Interviewer: The target is a response regulator from an Anaerolineae bacterium, possibly just one domain of it. Response regulators are the receiving half of bacterial two-component signalling.
Target sequence: MSPHVPKLNKLIKVSFELGEKSMQQRRVLIVDDTTPVRVLLQHTFKELMPNYHAVVSPNGAKALDELQQQSFDLILTDYDMPDMDGLELAKKVRQILPDARIVLMSCNDFRQFCDDVEKMKIDGYLKKPFNVTQLLKSVEHAMGNHGDFSSSRLKPGLVKAN
The binder is a 92-residue minibinder, and this is where it starts.
Starting design: QEEQDELIEEVISEFAALSDDPEEAEKYRKKLERLLKLPPGIRKFVQHLQMFINYIEFFREGPSEERQERLKELAERYLEEILKDYEEEAKQ

Modelled complex:
Amino acid sequence: MSPHVPKLNKLIKVSFELGEKSMQQRRVLIVDDTTPVRVLLQHTFKELMPNYHAVVSPNGAKALDELQQQSFDLILTDYDMPDMDGLELAKKVRQILPDARIVLMSCNDFRQFCDDVEKMKIDGYLKKPFNVTQLLKSVEHAMGNHGDFSSSRLKPGLVKAN
Amino acid sequence: QEEQDELIEEVISEFAALSDDPEEAEKYRKKLERLLKLPPGIRKFVQHLQMFINYIEFFREGPSEERQERLKELAERYLEEILKDYEEEAKQ
């Protein structure tokens, strides 16, 4: 140990205090009508994106219930759901949480949704089956480099600089 | 049909690779054999199997023994949920 360790002890204390403050995590709502997909995605966020708190929902109706109870920074939703599809849910999210980022998941080619994605300002698209790298890149892209990305959903001038 | 069975066999192989214990590997194999009885053409199931394989491949390559144990626990939970969903769907 070349350097003196008083700095290390302080770093340990600061790291612990920052951990408590980082309990203000980003929040993601994962909406998919199949339990295995929800389990897999929730685990991926826990393992690789621990700054996100992941809430899961089995359908659009229960997703809307969650949106009434808490706020989310990211909505990751399946398109192919029986009662309320992912685009219909996205429309409702835009009314409730206009700043939330939305990533759509579907087995279909994104070209089928190209016009709807642009019109609804969907922030990302994941074609199933996808891998973990594709998921991470889609989330990173949708959130921008750590958050304040889309000036089109914020007042001009609010996102200028730090 | 054949794509489905090939993916299930790949899942079996991936689980065998996670375990050093032959008894444990055999327990996974028995659970997984129930998947081979699934009717062909369940499109979402095939996609979910592929996503699961992709997940295992990503996490197996890198991490510590601790992370490998968590991967194994997740893999077991994931398969239990798939079997549960399949059995519910088959009742319809």
């Amino acid at each position: 140990m070349s350097p003196h360790v008083p700095k290390l002890n302080k770093l340990i204390k600061v790291s612990f205090e920052l951990g408590e403050k980082s309990m203000q995590q980003r929040r993601v709502l994962i909406v998919d009508d199949t339990t295995p997909v929800r389990v897999l995605l929730q685990h991926t966020f826990k393992e690789l994106m621990p700054n996100y708190h992941a809430v899961v929902s089995p359908n659009g109706a229960k997703a809307l219930d969650e949106l009434q109870q808490q706020s989310f920074d990211l909505i990751l939703t399946d398109y192919d759901m029986p009662d309320m599809d992912g685009l219909e849910l996205a429309k409702k999210v835009r009314q409730i949480l206009p700043d939330a980022r939305i990533v759509l998941m579907s087995c279909n080619d994104f070209r089928q949704f190209c016009d709807d994605v642009e019109k609804m300002k969907i922030d990302g698209y994941l074609k199933k089956p996808f891998n973990v790298t594709q998921l991470l890149k889609s989330v990173e892209h949708a959130m921008g480099n750590h958050g304040d990305f889309s000036s089109s959903r914020l007042k001009p001038g609010l996102v200028k600089a730090n | 049909q054949e794509e489905q069975d090939e993916l299930i066999e790949e899942v079996i192989s991936e689980f065998a690779a996670l375990s050093d214990d032959p008894e444990e590997a055999e327990k996974y194999r028995k659970k997984l054999e129930r998947l081979l009885k699934l009717p062909p053409g369940i499109r979402k199931f095939v996609q979910h199997l592929q996503m699961f394989i992709n997940y295992i491949e990503f996490f197996r390559e890198g991490p510590s023994e601790e992370r490998q144990e968590r991967l194994k626990e997740l893999a077991e939970r994931y398969l239990e949920e798939i079997l549960k969903d399949y059995e519910e769907e088959a009742k319809q």
How does it sit on the target?

Designer: Two of its helices do the work. Helix 3 lies along a groove between a target helix (T35 to L48) and a target loop (K128 to N131). There the binder's M51 packs on the target's L40, K128, P129 and F130, N54 hydrogen-bonds to the backbone of F130, and Y55, F58 and F59 cover the stretch from L40 to L48 and V132. Helix 4 runs alongside: R67 and R70 form salt bridges with the target's E47, while Y78, E81 and I82 rest near P36. All of this is modelled, and the verdicts that follow are also computed predictions, not measured binding.

Interviewer: Rank F58K/Y78M against the template. Which is predicted to bind the target more strongly?

Designer: The template, by a wide predicted margin, so it stays. In helix 3, F58 packs on the target's L48 and V132; in helix 4, Y78 packs on P36 and L40. With both swaps in, the model settles on no reliable placement, so the new contacts can't be read. A likely factor is that K58 brings a charge to a greasy patch, but the two swaps aren't separated.

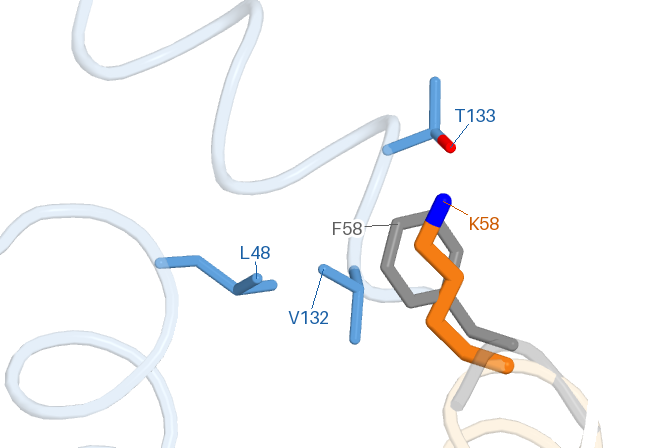
F58K in close-up, old side chain gray and new one orange, with the target's L48, V132 and T133 in blue. Only one of the repeated predictions is pictured each time, with dashes for its possible hydrogen bonds; the discussion ignores those that don't recur across predictions.

Interviewer: Classify the predicted effect of R43W/M51V/F59M/R67L on affinity: enhancing, neutral or detrimental?

Designer: Detrimental, and strongly so in the prediction; the template is unchanged. The original R43 packs on the target's C107, M51 on L40 and the K128 to F130 loop, and F59 on E47 and L48, while R67 pairs with E47. The candidate has no dependable pose to compare. One plausible cost is R67L, since leucine has no charge to offer E47, though any of the four could contribute.

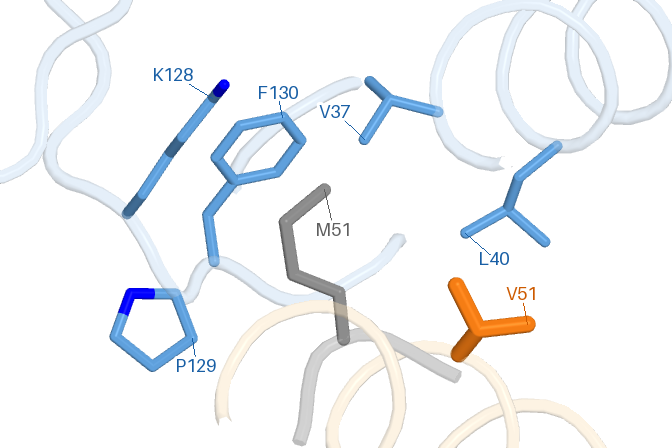
M51V laid onto the earlier design's pose, with the target's V37, L40, K128, P129 and F130.

Interviewer: Assume R43Y/F59Y are introduced. Is binding predicted to drop?

Designer: Yes, it's predicted to drop, plainly though not drastically, and the template stands. Both positions are in helix 3: R43 against the target's C107, F59 against E47 and L48. The swapped binder's position is too uncertain to show what either tyrosine touches. Nothing in the contacts says which swap hurts, or why.

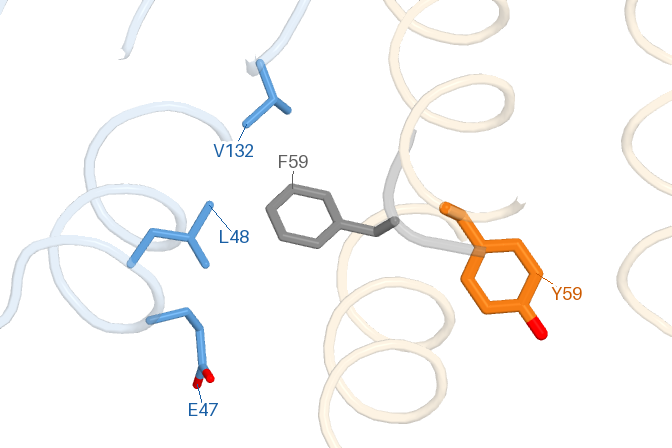
F59Y in close-up, with the target's E47, L48 and V132.

Interviewer: Should Y55A be avoided? It removes a large side chain from the middle of helix 3.

Designer: No, it's predicted to boost binding, and A55 joins the template. That is surprising on paper, because Y55 packs on the target's L40, H43, T44 and V132 and hydrogen-bonds to H43, whereas A55 only grazes L40 and V132. But the whole binder shifts. Q47 now reaches C107, H48 reaches K128 and F52 reaches P36, while R43 leaves C107, R70 loses its salt bridge with E47 and L74 leaves H43. As this is a single swap, the gain belongs to it; perhaps the small alanine lets the helix settle differently.

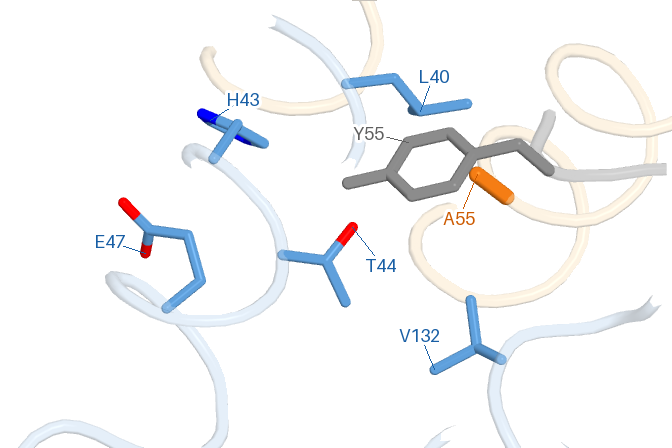
Y55A in close-up, with the target's L40, H43, T44, E47 and V132.

Interviewer: Gain, loss or no change predicted from Q47T/H48I/Q50K/E61P?

Designer: Loss, a plain one in the prediction, so the template with A55 holds. T47 gives up the target's C107 but keeps P129 and adds K128. K50 still packs on P129, as Q50 did. P61, in a loop, no longer meets V5. I48 keeps T34 and V37 but loses K128, including a hydrogen bond that isoleucine's nonpolar side chain can't make; that may be part of the cost. Elsewhere, L71 leaves L40 and Y78 leaves T34.

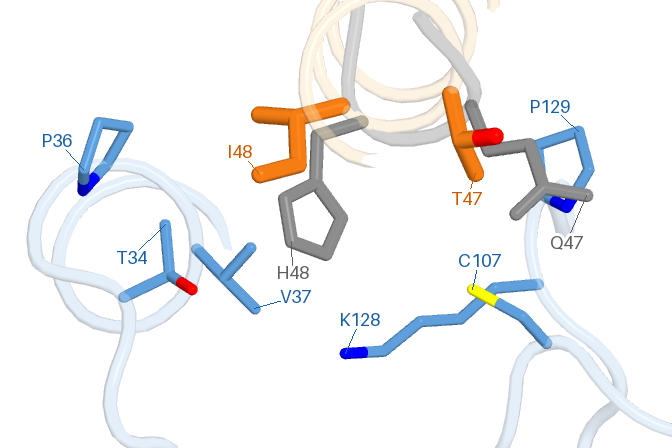
H48I and Q47T in close-up, with the target's T34, P36, V37, C107, K128 and P129.

Interviewer: Say what M51Q/N54S is predicted to do to the interaction with the target.

Designer: It loosens it badly, according to the prediction, and the template is kept. These helix 3 residues face the same target loop: M51 packs on K128, P129 and F130, while N54 packs on N131 and hydrogen-bonds to the backbone of F130. The model can't place the candidate with any certainty. Serine is shorter than asparagine, so S54 may fail to reach that backbone, but the damage can't be divided between the two.

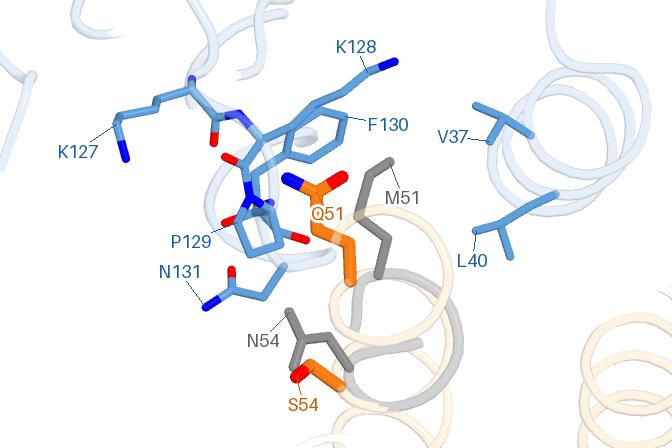
M51Q and N54S laid onto the earlier design's pose, with the target's V37, L40, K127, K128, P129, F130 and N131.

Interviewer: Rank P63L/L71M against the template. Which is predicted to bind more strongly?

Designer: The template again, with a large predicted gap. P63 sits in a loop and merely brushes the target's N9, while L71, in helix 4, packs on L40 and H43. The candidate's pose is unresolved. Both swaps keep a nonpolar side chain, so the known contacts don't account for so large a fall.

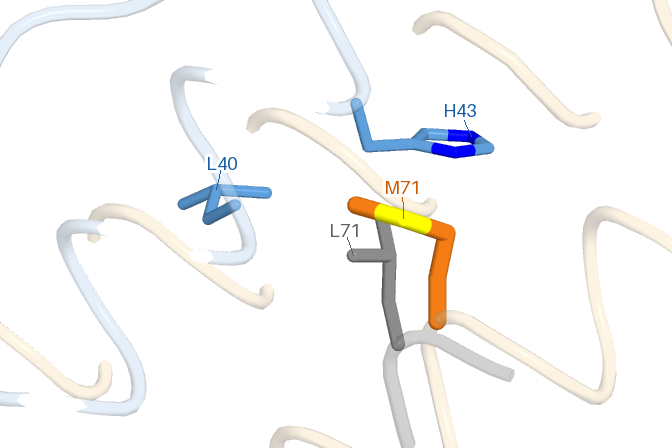
L71M in close-up, with the target's L40 and H43.

Interviewer: Classify H48W/Q50E/E61Q/R67Q: enhancing, neutral or detrimental to predicted affinity?

Designer: Detrimental, and heavily so in the prediction; nothing is carried forward. In the template, H48 packs on the target's T34, V37 and K128 and hydrogen-bonds to K128. Q50 packs on P129, E61 on V5, and R67 on H43 and E47, with a salt bridge to E47. What replaces these contacts is unclear, as the modelled placement is unreliable. Losing R67's positive charge opposite E47 is a reasonable suspect, but only one of four.

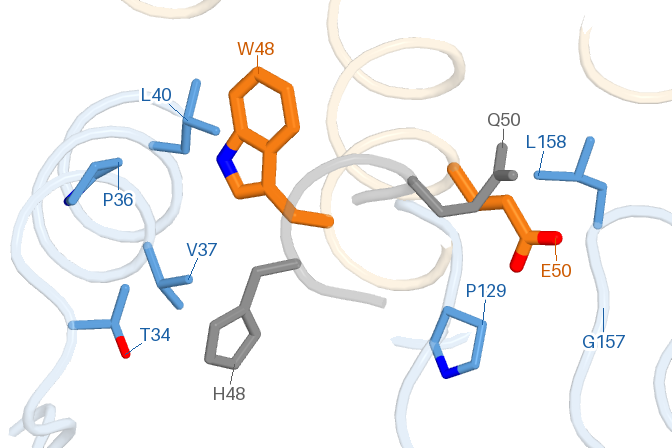
H48W and Q50E in close-up, with the target's T34, P36, V37, L40, P129, G157 and L158.

Interviewer: Assume A55V/F58I are introduced. Is binding predicted to drop?

Designer: Yes, it's predicted to drop a long way, and the template keeps A55 and F58. A55 hardly meets the target's L40 and V132; F58 packs on L8, L48 and V132. No trustworthy pose emerges for the pair. Isoleucine is greasy but lacks phenylalanine's aromatic ring, which may matter here, though V55 could be to blame as well.

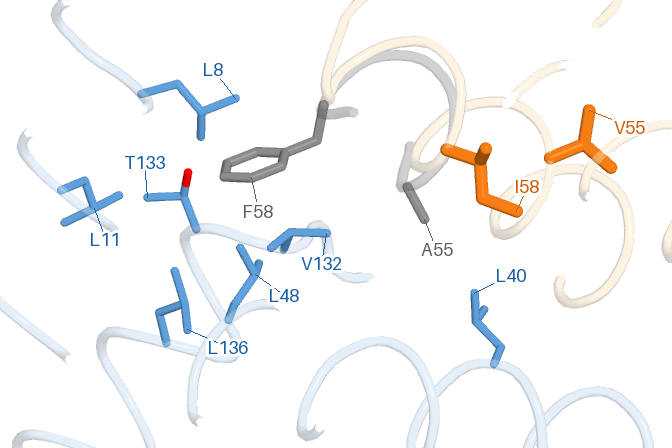
F58I and A55V laid onto the earlier design's pose, with the target's L8, L11, L40, L48, V132, T133 and L136.

Interviewer: Should L74F/R77E/Y78F/D85E be avoided? All four are in helix 4.

Designer: No, the group is predicted to boost binding, and all four swaps enter the template. L74 packs on the target's P36 and V39; F74 covers V39, L40 and H43. R77 has no steady contact, but E77 packs on V39. Y78 touches T34 and P36, while F78 packs on P36 and L40. D85 is idle, and E85 meets T34. The binder also shifts: A55 gains L40 and F59 gains H43 and T44, while Q47 loses C107 and H48 loses K128. The larger aromatic side chain at 74 may help, but the credit is shared.

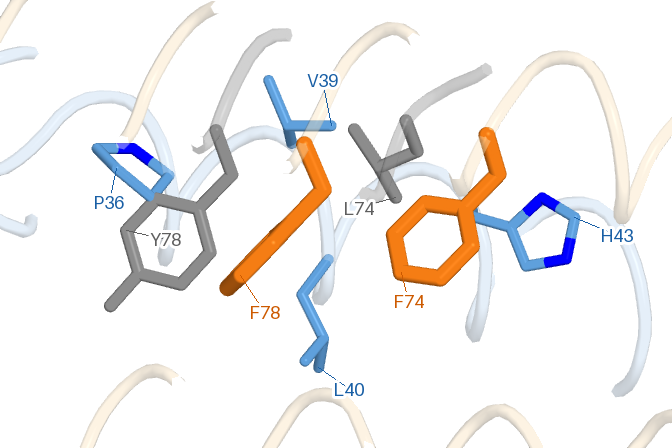
L74F and Y78F, with the old binder laid onto the new pose and the target's P36, V39, L40 and H43 drawn.

Interviewer: Gain, loss or no change predicted from F58L, on its own?

Designer: Loss, and a large one by the prediction, so F58 stays in the template. L58 keeps the target's L8, L48 and V132 but gives up L11. Further along, K44 loses its salt bridge with D33, N54 its hydrogen bond to the backbone of F130, and A55 its contact with L40. Since nothing else changes, the penalty belongs to this swap. Leucine is nonpolar too, so the missing aromatic ring is the likelier reason.

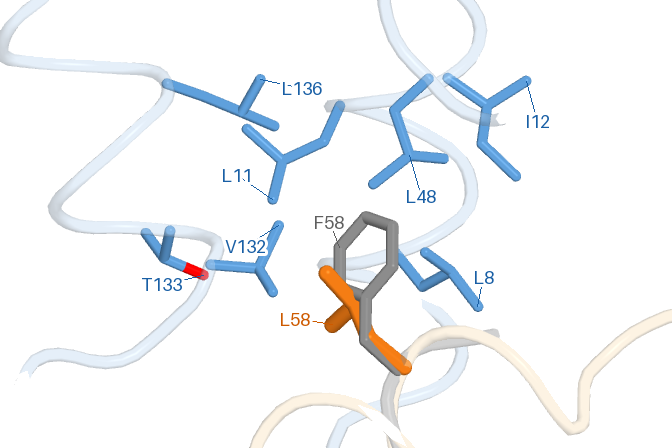
F58L in close-up, with the target's L8, L11, I12, L48, V132, T133 and L136.

Interviewer: Say what R70Y/L71V is predicted to do to the interaction.

Designer: It loosens it severely in the prediction, and the template is unchanged. R70 has a salt bridge with the target's E47, though it also sits close to the like-charged K46. Y70 packs on H43 and E47 and hydrogen-bonds to H43, both side chain and backbone. L71 barely reaches H43, and V71 doesn't reach the target steadily. E77 gains a hydrogen bond to H43, but A55 leaves L40, F58 leaves L11 and F59 leaves H43. Tyrosine can't replace arginine's charge opposite E47, which may outweigh the new bonds.

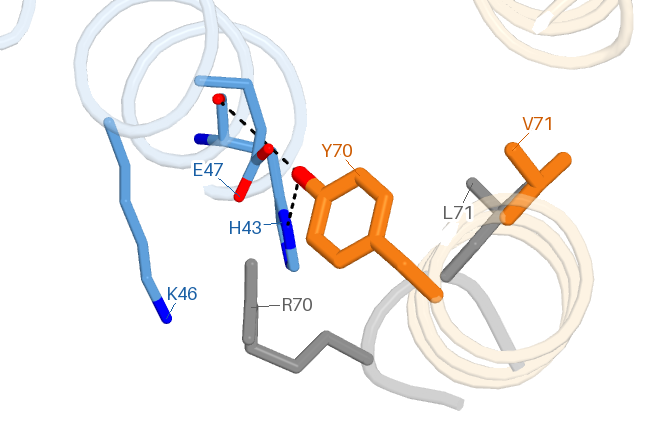
R70Y and L71V in close-up, with the target's H43, K46 and E47.

Interviewer: Rank F74I against the template. Which is predicted to bind more strongly?

Designer: The template, by a plain predicted margin, so F74 remains. F74 packs on the target's V39, L40 and H43, while I74 holds only H43. Elsewhere the picture is mixed: H48 gains a hydrogen bond to T34, E77 gains one to H43, and R70 packs on E47, but F58 leaves L11, F59 leaves H43 and R67 loses its salt bridge with E47. This swap stands alone, and isoleucine's smaller, ringless side chain probably covers less of the surface.

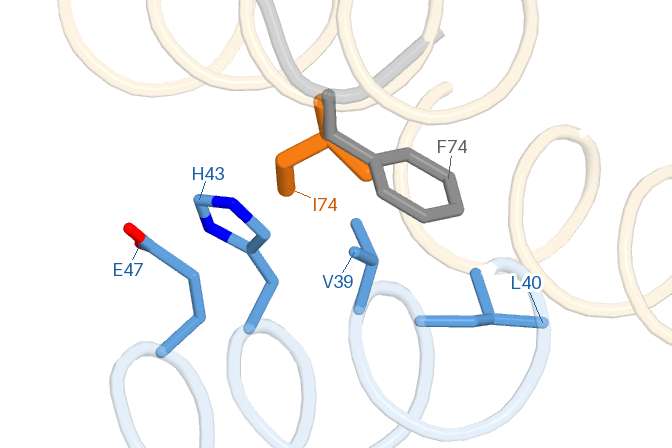
F74I in close-up, with the target's V39, L40, H43 and E47.

Interviewer: Classify Q47T/F58Y: enhancing, neutral or detrimental to predicted affinity?

Designer: Enhancing, by a plain predicted step, and both T47 and Y58 enter the template. Q47 packs on the target's P129; T47 packs on P129 and K128. F58 touches L8, L11, L48 and V132, while Y58 is listed against L48 and V132 only. So the contacts don't fully explain the gain. Tyrosine does keep an aromatic ring at 58, which may be why the position tolerates it, but the benefit can't be assigned to either swap.

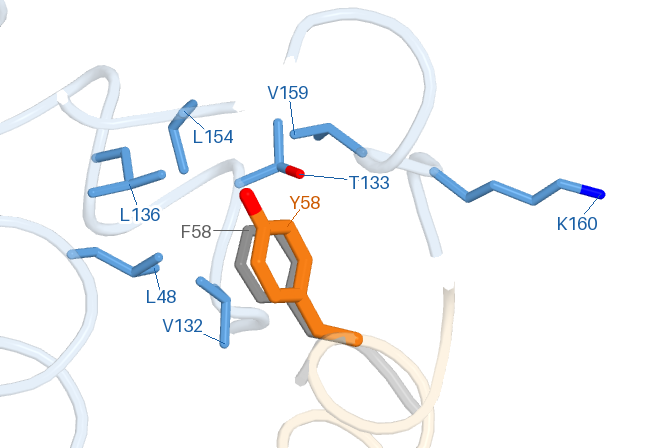
F58Y, with the old binder laid onto the new pose and the target's L48, V132, T133, L136, L154, V159 and K160 drawn.

Interviewer: Assume M51A/E57K/L71Y/E81Y are introduced. Is binding predicted to drop?

Designer: Yes, it's predicted to drop sharply, and the template holds. M51 packs on the target's K128, P129 and F130, and E81 on T35 and P36. L71 only skims H43, and E57 has no steady contact. The candidate's own contacts remain unknown for want of a credible pose. Alanine is much smaller than methionine, so A51 may leave the loop poorly covered, but three other swaps come with it.

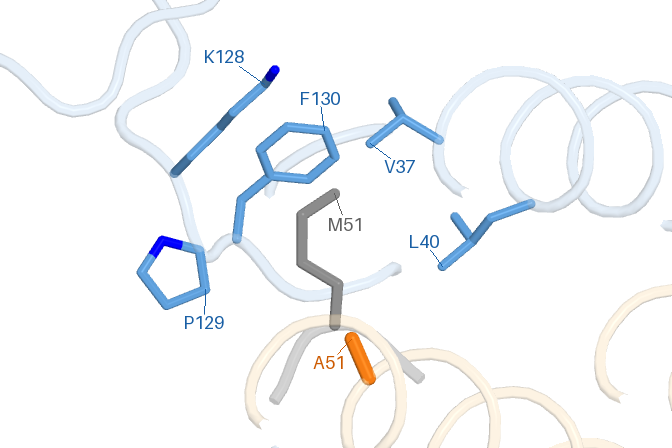
M51A laid onto the earlier design's pose, with the target's V37, L40, K128, P129 and F130.

Interviewer: Should K44Y/H48S/N54Q/Y58F be avoided?

Designer: Yes, as a group: binding is predicted to fall steeply, and the template is kept. K44 lightly touches the target's D33 and T34. H48 packs on T34 and hydrogen-bonds to it, N54 packs on N131 and bonds to the backbone of F130, and Y58 packs on L48 and V132. The prediction gives no firm placement for the candidate. Glutamine is longer than asparagine, so Q54 may not fit the same spot. Y58F restores an earlier residue, but this mixture can't test it fairly.

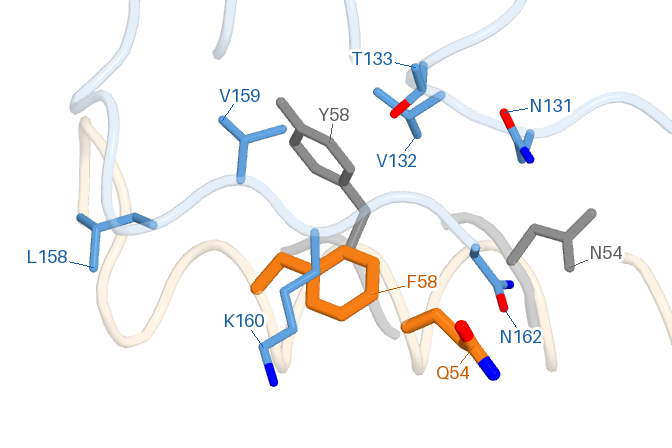
Y58F and N54Q laid onto the earlier design's pose, with the target's N131, V132, T133, L158, V159, K160 and N162.

Interviewer: Gain, loss or no change predicted from Q68M/I82L?

Designer: Loss, a plain one in the prediction, and the template stays. Both residues are in helix 4. Neither Q68 nor M68 has a steady target contact, and L82 packs on the target's P36 just as I82 does. The contacts simply don't explain the drop.

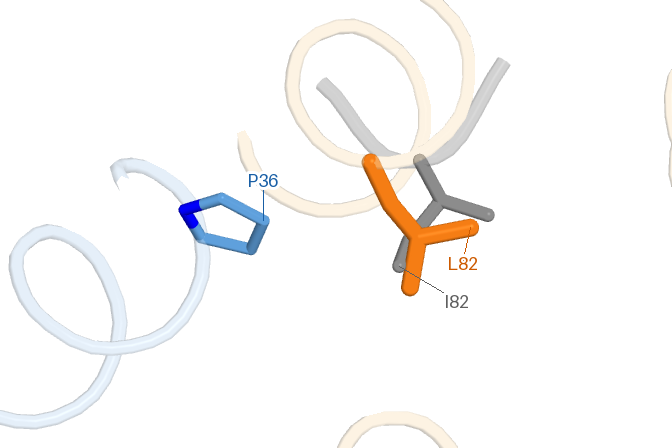
I82L in close-up, with the target's P36.

Interviewer: Say what H48M/Q68M is predicted to do to the interaction.

Designer: It loosens it greatly, by prediction, so H48 and Q68 remain. H48 packs on the target's T34 and hydrogen-bonds to it; Q68 has no steady contact. The new pose is too doubtful to interpret. Methionine's nonpolar side chain is a poor substitute for histidine's hydrogen bond, which may explain some of the loss, but M68 is present too.

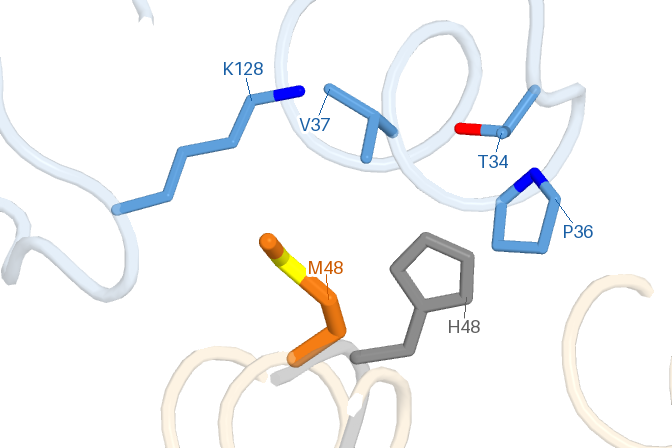
H48M laid onto the earlier design's pose, with the target's T34, P36, V37 and K128.

Interviewer: So which design stands as the overall best?

Designer: The template carrying Q47T/Y55A/F58Y/L74F/R77E/Y78F/D85E. It is predicted to bind far more strongly than the starting design, with a confidently modelled interface.
Final design: QEEQDELIEEVISEFAALSDDPEEAEKYRKKLERLLKLPPGIRKFVTHLQMFINAIEYFREGPSEERQERLKEFAEEFLEEILKEYEEEAKQ

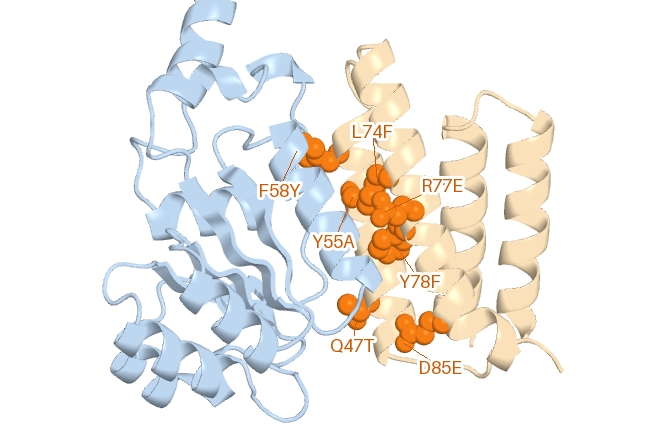
The whole final complex, target pale blue and binder pale orange, with the side chains that differ from the start as orange spheres.

Interviewer: What does this target want from a binder?

Designer: The predictions favor an aromatic side chain at 58, against the target's L48 and V132: leucine alone costs a lot there, while tyrosine arrives in a winning pair. They also favor phenylalanine at 74, over V39, L40 and H43, since isoleucine alone is worse. At 55, small alanine beats tyrosine, evidently because the whole pose changes.

Other lessons are less certain because swaps came together. Along the K128 to N131 loop, keep M51 and N54; every candidate replacing either one loses. Keep H48 near T34 for the same reason. Keep positive charge at 67 and 70 facing E47, as the candidates that remove it fall far behind. Phenylalanine at 78, near P36 and L40, belongs to a winning group, whereas methionine there appears in a losing one.

What to avoid, then, is a charged or ringless side chain at 58, a smaller ringless one at 74, and uncharged replacements for the arginines opposite E47. Be wary, too, of judging by contact lists alone: Y55A gives up many contacts and is predicted to gain, while I82L, alongside Q68M, keeps its contact and the pair is predicted to lose.